# A Nanobody on Ribonuclease VapC, One Replacement at a Time

The target is ribonuclease VapC from Bacteroidia, possibly one domain of the full protein: MAQGLIIVDSCVFIKAFRKDTQARNDLKNIEGRTAYSIITQLELLIGANTKTKKEAITEIFESYYGIPVNAEISKKAVQIMQTYISGQQVLSVPDCLIAATALVTGFPLLTYNTKDFNFIRGLQLFNQKDNKKK

The starting binder is a nanobody, numbered, like the target, sequentially along the chain shown: QVQLVQSGGGLVQAGGSLRLSCAASVRSSILKSMGWYRQAPGKQRELVADIINEDIILYADSGKGRFTISRDNAKNTVYLQMNRLKPEDTAVYYCHALVEGDRPEYAWGQGTQVTVSS

Predicted complex (target, then binder):
Amino acid sequence: MAQGLIIVDSCVFIKAFRKDTQARNDLKNIEGRTAYSIITQLELLIGANTKTKKEAITEIFESYYGIPVNAEISKKAVQIMQTYISGQQVLSVPDCLIAATALVTGFPLLTYNTKDFNFIRGLQLFNQKDNKKK
Amino acid sequence: QVQLVQSGGGLVQAGGSLRLSCAASVRSSILKSMGWYRQAPGKQRELVADIINEDIILYADSGKGRFTISRDNAKNTVYLQMNRLKPEDTAVYYCHALVEGDRPEYAWGQGTQVTVSS
């Protein structure tokens, strides 16, 4: 049976755009299930310095499921920041919003920076072994 | 255990319309999302439309502009209105829901056949 969508963090897309073999394979393995936070799209656009790069980013994200920041995601992001800002880990505003998106949607998060997210209670990190066990 | 009861579907000529319905056995407030997948012969099951948390609405490109998903919380029911149907829309359509809990799990309907003749 098909599984639900997977939210893919910016680092995975950045590496795939730079032709990293692991990142490209990871995206291929979840083909048809790729979602992203609008925050991730914004982060990639900041790094695009040519018309060609901007067009490539636009084309890639047209094939994926974009998740906007709604009122509940906004509220959750504030709650996450309030909960974890005083810990040992500094949580960036983009990562906070991406984590909030995963918590509100219930979709797992695919990231290579698991240490930036693994302390957030209730957040599910996507494991490629779970995908293959099916 | 959440059960999803599907209705609708059938045979329609190209350009026609169908409305699919799916009623959940639980209150809508404990469902994070409800939506529709489809599976055509020889293809993998793919997302058609999803309503997440009542106001995040996702559509696959294949049905964007032609399909509308909606939810009636009083009836714990999700609907898929499919307009301007094409033969390429022929598939088994599955209702799905994501249930609130410590570990989110999908519930699936049994599927309904939609056949679009040219």
């Amino acid at each position: 049976m098909a599984q639900g969508l997977i939210i893919v963090d910016s680092c995975v897309f950045i590496k795939a755009f730079r032709k990293d073999t692991q990142a490209r394979n990871d995206l291929k393995n979840i083909e048809g299930r790729t979602a992203y936070s609008i925050i991730t799209q914004l982060e990639l656009l900041i790094g695009a310095n040519t018309k060609t790069k901007k067009e490539a980013i636009t084309e890639i994200f047209e094939s994926y499921y974009g998740i906007p920041v709604n009122a509940e995601i906004s509220k959750k992001a504030v709650q996450i920041m309030q909960t974890y800002i005083s810990g040992q880990q500094v949580l960036s505003v983009p990562d906070c919003l991406i984590a909030a998106t995963a918590l509100v949607t219930g979709f797992p998060l695919l990231t290579y920076n698991t240490k930036d997210f693994n302390f957030i209670r209730g957040l599910q990190l996507f494991n490629q072994k779970d995908n293959k066990k099916k | 255990q959440v059960q999803l009861v599907q209705s609708g579907g059938g045979l329609v000529q190209a350009g026609g319309s169908l409305r699919l319905s799916c009623a959940a056995s639980v209150r809508s407030s404990i469902l994070k999302s409800m939506g529709w997948y489809r599976q055509a012969p020889g293809k993998q099951r793919e997302l058609v439309a999803d309503i997440i948390n009542e106001d995040i609405i996702l559509y696959a490109d294949s049905g964007k502009g032609r399909f509308t998903i909606s939810r009636d919380n009083a009836k714990n029911t999700v609907y898929l209105q499919m307009n301007r149907l094409k033969p390429e829309d022929t598939a088994v359509y599955y209702c799905h829901a994501l249930v609130e809990g410590d570990r989110p799990e999908y519930a699936w309907g049994q599927g309904t056949q939609v056949t679009v003749s040219s």

Every structure here is modelled, and every rise, fall or lack of change in binding is a computed estimate, not a measurement.

## CDR3 and CDR2

What happens if two CDR3 residues of the binder change together, Leu98→Tyr/Tyr106→Asn? The new design is more likely to bind, by the model, and becomes the current lead. Leu98 packs only on the target's Gly106. Tyr98 still touches Gly106, adds Leu103 and Thr105, and its side chain hydrogen-bonds to the backbone of Leu103. A likely reason is that tyrosine offers both an aromatic ring and a polar group, where leucine is only greasy. Position 106 makes slight contact before and after, and the whole pose shifts, so the gain belongs to the pair.

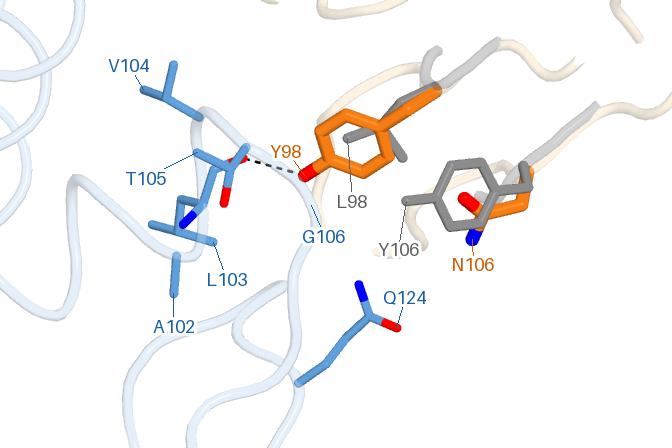
Leu98→Tyr/Tyr106→Asn, with the old side chains in gray, the new ones in orange and target residues including Leu103, Thr105, Gly106 and Gln124 in blue. These views use one predicted model apiece and draw its polar contacts as dashes; the text goes by what most predictions agree on, which may be fewer bonds.

Could CDR2 of the binder swap a greasy residue for a polar one and a charged residue for a greasy one, as in Ile52→Ser/Asp55→Leu? This variant is expected to be a far weaker binder, and the current lead stays. In the lead, Ile52 packs against the target's Val104, Thr105 and Phe107, while Asp55 hydrogen-bonds to Asn70. The variant's modelled position is too uncertain to read new contacts from. Plausibly, serine is too small and polar to fill isoleucine's place, and leucine cannot replace the hydrogen bond, but the trial does not separate the two.

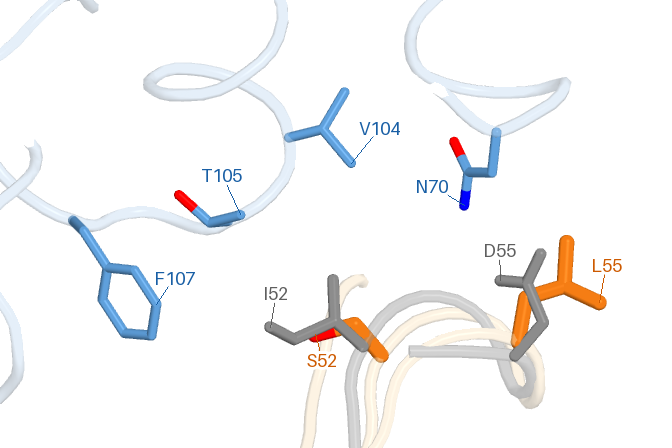
Ile52→Ser/Asp55→Leu, near target residues Asn70, Val104, Thr105 and Phe107.

## CDR1 and CDR2

Does a single replacement in CDR1, Ile30→Ser, matter to the binder? By the model, it is more likely to bind with serine, and this design is the new current lead. Yet neither Ile30 nor Ser30 has a steady contact with the target, so the interface does not explain the gain. It may come from the binder itself, since serine suits a water-exposed loop better than isoleucine does, but that is only an inference.

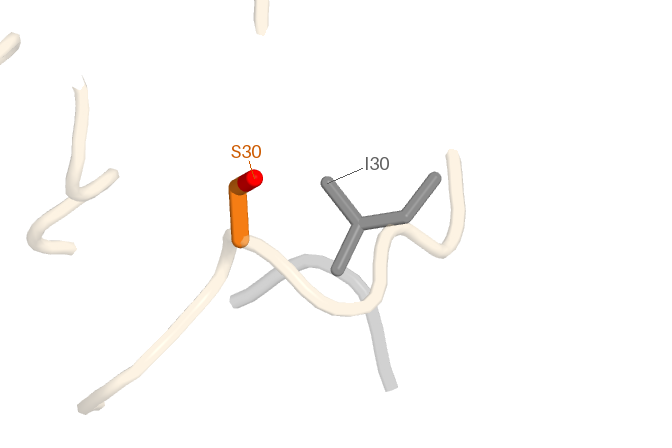
Ile30→Ser in CDR1 of the binder, with no target residue close enough to be drawn.

How does CDR2 take to Ile52→Ser/Ile56→Tyr, one side chain shrinking while its neighbor grows? The model expects a much weaker binder, so the current lead is unchanged. Before the replacements, Ile52 lies against the target's Val104, Thr105 and Phe107, and Ile56 against Pro68 and Asn70. Afterward, the prediction settles on no dependable arrangement. Lost greasy packing at position 52 is a reasonable suspect, though the larger, more polar Tyr56 may share the blame.

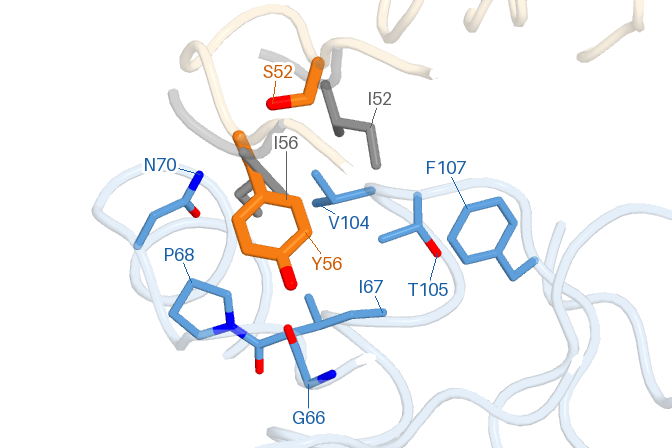
Ile52→Ser/Ile56→Tyr, near target residues including Pro68, Asn70, Thr105 and Phe107.

## Around Glu72 of the target

The target's Glu72 is acidic, and so is the binder's nearby Glu100. Would Asn53→Leu in CDR2 together with Glu100→Lys in CDR3 relieve the tension? The pair is far less likely to bind, by the model, and the lead holds. Asn53 packs on Glu72. Glu100 does sit close to that like charge, but it also packs on Leu103 and forms a salt bridge with the target's Lys76. Lysine at position 100 would face Lys76 with a matching positive charge, which may cost more than easing the clash with Glu72 returns. The variant's pose is unreliable, and the part played by Leu53 remains unknown.

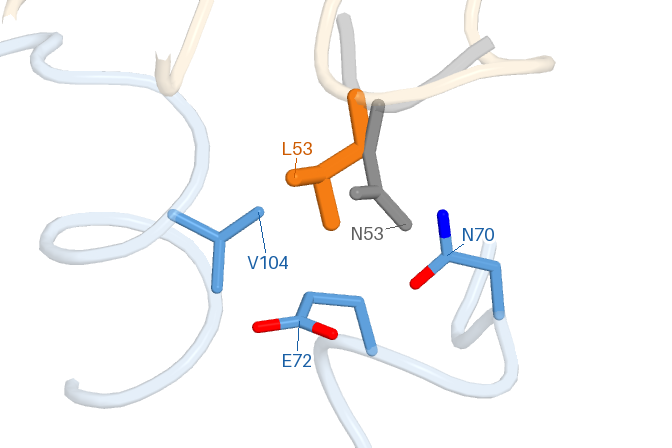
Asn53→Leu, near target residues Asn70, Glu72 and Val104.

What if the binder gains a greasy residue at the edge of CDR2 and loses a large one in CDR3, through Asp50→Leu/Tyr98→Ser? It is expected to be a much weaker binder, and the current lead remains. Here the new contacts can be read. Leu50 packs on the target's Phe107, which Asp50 only grazes, and Leu47 of the binder gains packing on Tyr65. But Ser98 holds nothing steadily, whereas Tyr98 reaches Leu103, Thr105 and Gly106. The salt bridge between the binder's Lys32 and Glu72 disappears too. Serine is probably too small to do tyrosine's work in this pose, and the added greasy contacts do not make up the difference.

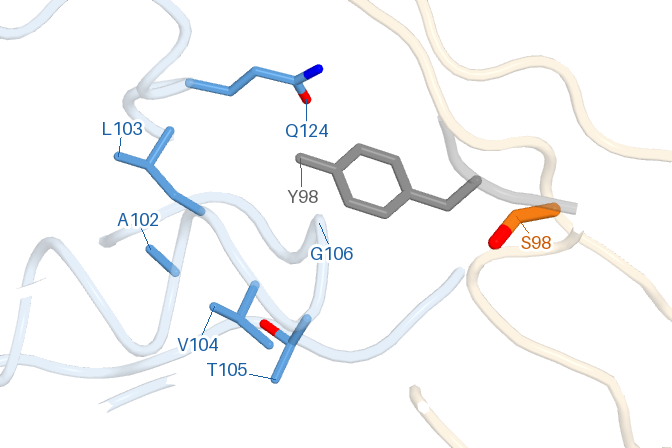
Tyr98→Ser, near target residues including Leu103, Thr105 and Gly106.

Suppose the charge at position 100 is removed rather than reversed, with a small change next door: Glu100→Gln/Gly101→Thr. Is that gentler? Not according to the model, which again predicts far weaker binding and leaves the lead in place. Glutamine is close to glutamate in size but neutral, so it cannot keep the salt bridge with the target's Lys76. That loss may matter, although Thr101 also adds bulk where Gly101 merely brushes Gly122, and no trustworthy pose shows which replacement does the harm.

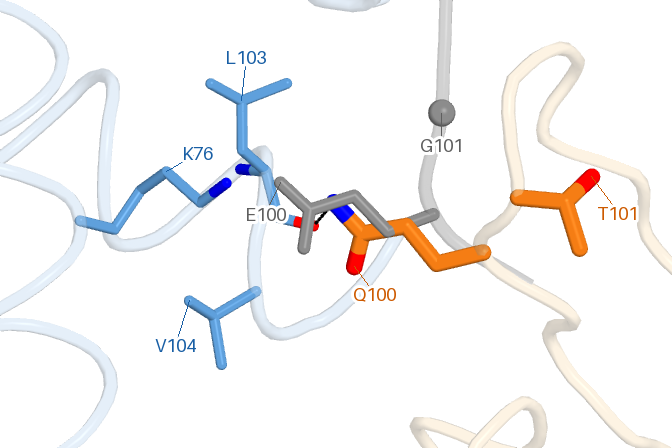
Glu100→Gln/Gly101→Thr, near target residues Lys76, Leu103 and Val104.

Can Asp55 in CDR2 grow by one carbon while Tyr98 in CDR3 becomes a smaller polar residue, as in Asp55→Glu/Tyr98→Asn? This binder too is expected to be far weaker, and the lead does not change. Asp55 hydrogen-bonds to the target's Asn70, and Tyr98 to the backbone of Leu103. Glu55 keeps the charge and Asn98 keeps some polarity, yet the model finds no settled pose for them. Perhaps size matters here as well as polarity, but the two positions cannot be judged apart.

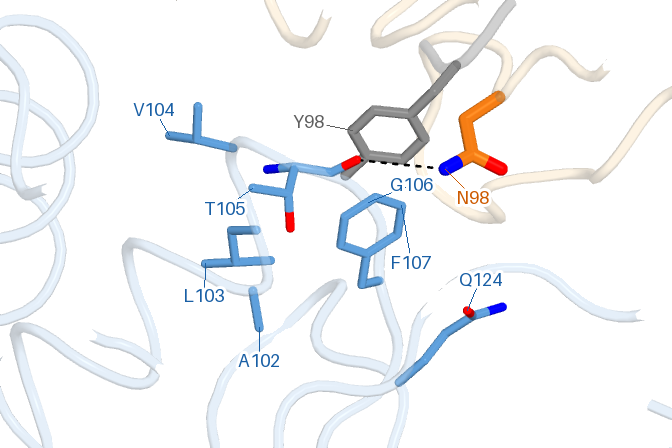
Tyr98→Asn, near target residues including Leu103, Thr105, Gly106 and Phe107.

## Position 98 and its neighbors in CDR3

What does the binder make of Tyr98→Thr/Arg103→Tyr, which gives up one aromatic ring and adds another nearby? It is more likely to bind, by the model, and becomes the current lead. The pose shifts. Thr98 now hydrogen-bonds through its side chain to the backbone of the target's Thr105 and packs on Gly106 and Phe107. Lys32 of the binder gives up its salt bridge with Glu72, hydrogen-bonds instead to the backbone of Leu103, and packs on Val104 and Thr105. A compact side chain that is both polar and partly greasy seems to suit this new pose. Position 103 has no steady target contact before or after, so its share of the gain is unexplained.

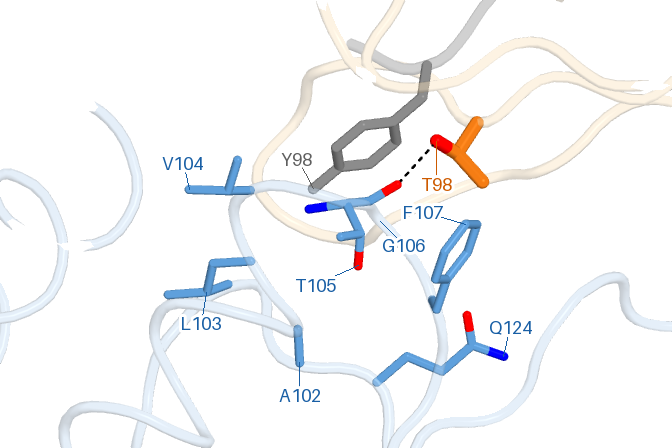
Tyr98→Thr, near target residues including Leu103, Thr105, Gly106 and Phe107.

Tyrosine served at position 98 in an earlier lead. Can it return, alongside a charge reversal, in Thr98→Tyr/Glu105→Arg? The model now predicts a far weaker binder, and the lead stands. Thr98 would give up its contacts with Thr105, Gly106 and Phe107, while Glu105 has no steady target contact to lose. The larger tyrosine may not fit the shifted pose, but Arg105 could also be at fault, and the predicted placement is too unsure to decide.

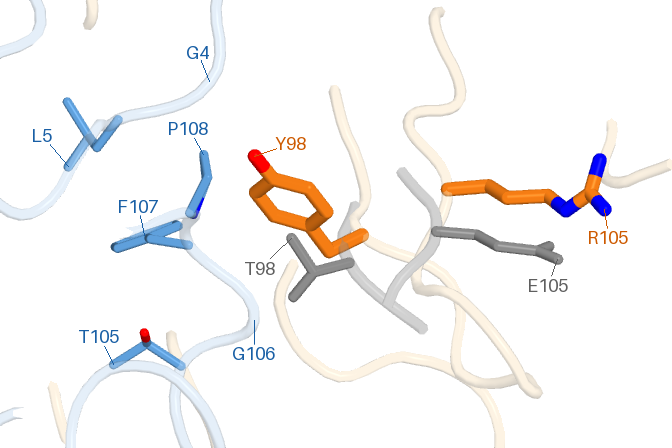
Thr98→Tyr/Glu105→Arg, near target residues including Thr105, Gly106 and Phe107.

How much depends on the threonine alone? Thr98→Ala tests just that. The binder is much less likely to bind, by the model, so Thr98 stays in the lead. Ala98 still packs on the target's Gly106 but loses Phe107 and the hydrogen bond to the backbone of Thr105. Alanine has no polar group with which to make that bond, a probable reason for the drop. Ser33 of the binder picks up a hydrogen bond to the same backbone, yet this does not rescue the design.

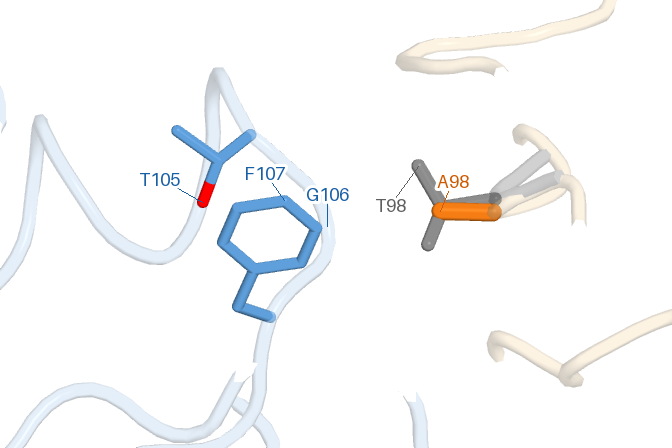
Thr98→Ala, near target residues Thr105, Gly106 and Phe107.

## CDR1 and the edge of CDR2

What if the binder's Lys32 turns negative while a greasy CDR2 residue turns positive, Lys32→Asp/Leu58→Lys? Binding is expected to be far weaker, and the lead is kept. Lys32 hydrogen-bonds to the backbone of the target's Leu103 and packs on Val104 and Thr105. Leu58 lightly touches Leu5, Tyr65, Gly66 and Ile67. Aspartate is shorter as well as oppositely charged, so it probably cannot reproduce lysine's contacts. Lys58 may add its own penalty, and the pose is not firm enough to tell.

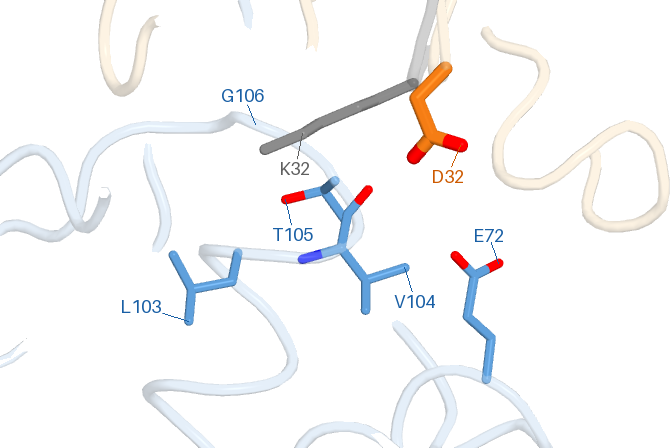
Lys32→Asp, near target residues including Glu72, Leu103, Val104 and Thr105.

Could CDR2 do better with more aromatic surface, as in Ile52→Trp/Ile56→Tyr? The model says no, and by a wide margin: a far weaker binder, with the lead unchanged. Ile52 packs on the target's Thr105 and Phe107, and Ile56 on Pro68 and Asn70. Two larger side chains may simply be too bulky for these places, although no reliable pose confirms it.

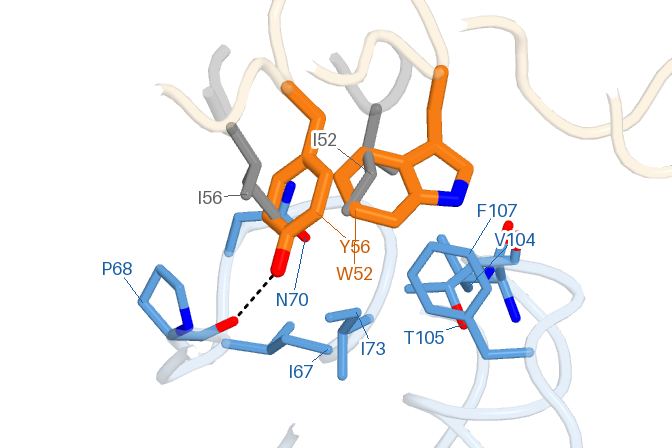
Ile52→Trp/Ile56→Tyr, near target residues including Pro68, Asn70, Thr105 and Phe107.

Would a long positive side chain in CDR2 and a slightly trimmed one in CDR3 be tolerated, as Ile56→Arg/Thr98→Ser? This binder is much less likely to bind, by the model, and the lead carries on. Arg56 puts a charge where isoleucine packs on Pro68 and Asn70, which is a plausible cost. Ser98 keeps threonine's hydroxyl but drops its methyl group. With the pose unresolved, the damage cannot be assigned to either.

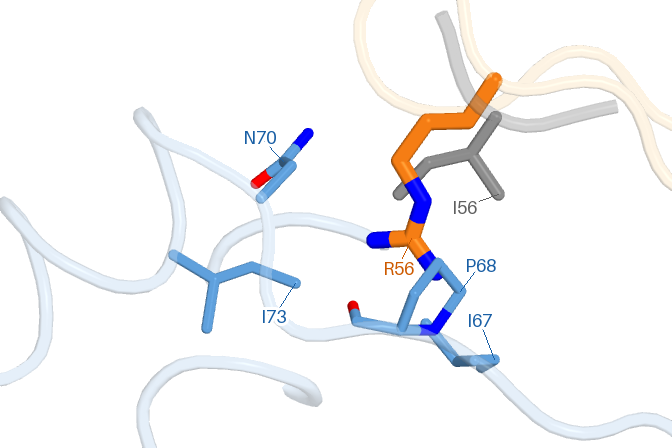
Ile56→Arg, near target residues Ile67, Pro68, Asn70 and Ile73.

And Ser33 in CDR1: can it become a longer, charged residue, Ser33→Glu? The prediction is a far weaker binder, and the lead remains. Ser33 packs on the target's Phe107. A bulkier, negatively charged side chain is likely a poor partner for that greasy ring, though the model gives no clear picture of where Glu33 would go.

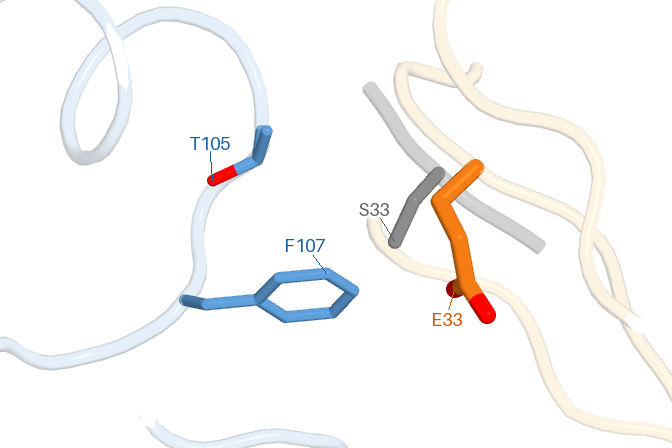
Ser33→Glu, near target residues Thr105 and Phe107.

If a negative charge at position 32 is one extreme, is a greasy side chain a better choice? Lys32→Leu/Leu58→Phe asks this while enlarging the CDR2 neighbor. Again a much weaker binder is expected, and the lead is not replaced. Leucine could still pack on the target's Val104 and Thr105, but it cannot make lysine's hydrogen bond to the backbone of Leu103. That may be the main loss, unless Phe58 is too large beside Leu5 and Tyr65. The uncertain pose leaves both open.

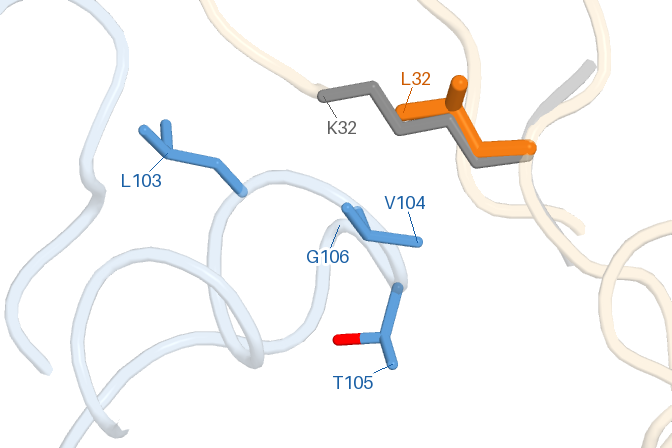
Lys32→Leu, near target residues Leu103, Val104, Thr105 and Gly106.

## What this target wants from a binder

The best design overall carries Ile30→Ser, Leu98→Thr, Arg103→Tyr and Tyr106→Asn, and is predicted to bind far more strongly than the start: QVQLVQSGGGLVQAGGSLRLSCAASVRSSSLKSMGWYRQAPGKQRELVADIINEDIILYADSGKGRFTISRDNAKNTVYLQMNRLKPEDTAVYYCHATVEGDYPENAWGQGTQVTVSS

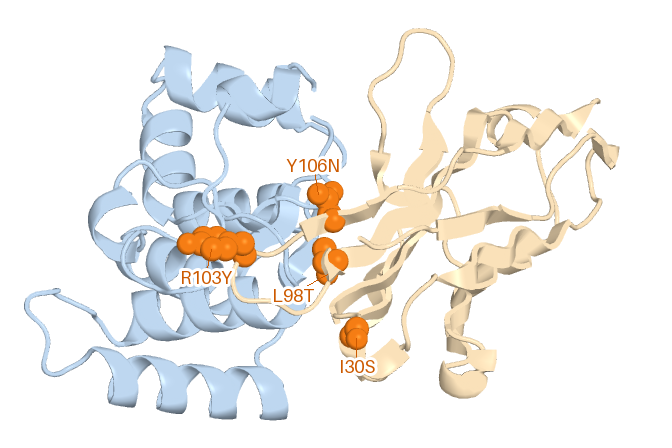
The whole final complex, with the target in pale blue, the binder in pale orange and the side chains that differ from the start as orange spheres.

The predictions favor a binder that grips the target's stretch from Leu103 to Phe107 from several sides. Position 98 wants a small side chain with both a hydroxyl and a methyl group: threonine does best in the final pose, and alanine, tested alone, falls far short. Tyrosine worked only in an earlier pose, and serine and asparagine failed only in company with other replacements. Position 32 appears to want lysine, with aspartate and leucine both failing beside changes at Leu58. Position 33 wants something small and uncharged, since glutamate alone is costly.

In CDR2, the predictions favor isoleucine at 52, against Thr105 and Phe107, and at 56, against Pro68 and Asn70. Serine or tryptophan at 52, and tyrosine or arginine at 56, all came in losing pairs. Asp55, bonded to Asn70, looks worth keeping, as does Glu100, though both were tested only in pairs.

Other contacts in the final model were never tested directly: Asp102 forms a salt bridge with the target's Arg121, Asn53 hydrogen-bonds to Glu72, and Trp108 packs along Ala2, Gln3 and Gly4. They are sensible to preserve. Ser30 helps without touching the target, a reminder that contacts do not explain everything. What to avoid, on this evidence, is a misplaced charge, extra bulk in CDR2, or the loss of a side chain that both packs and hydrogen-bonds.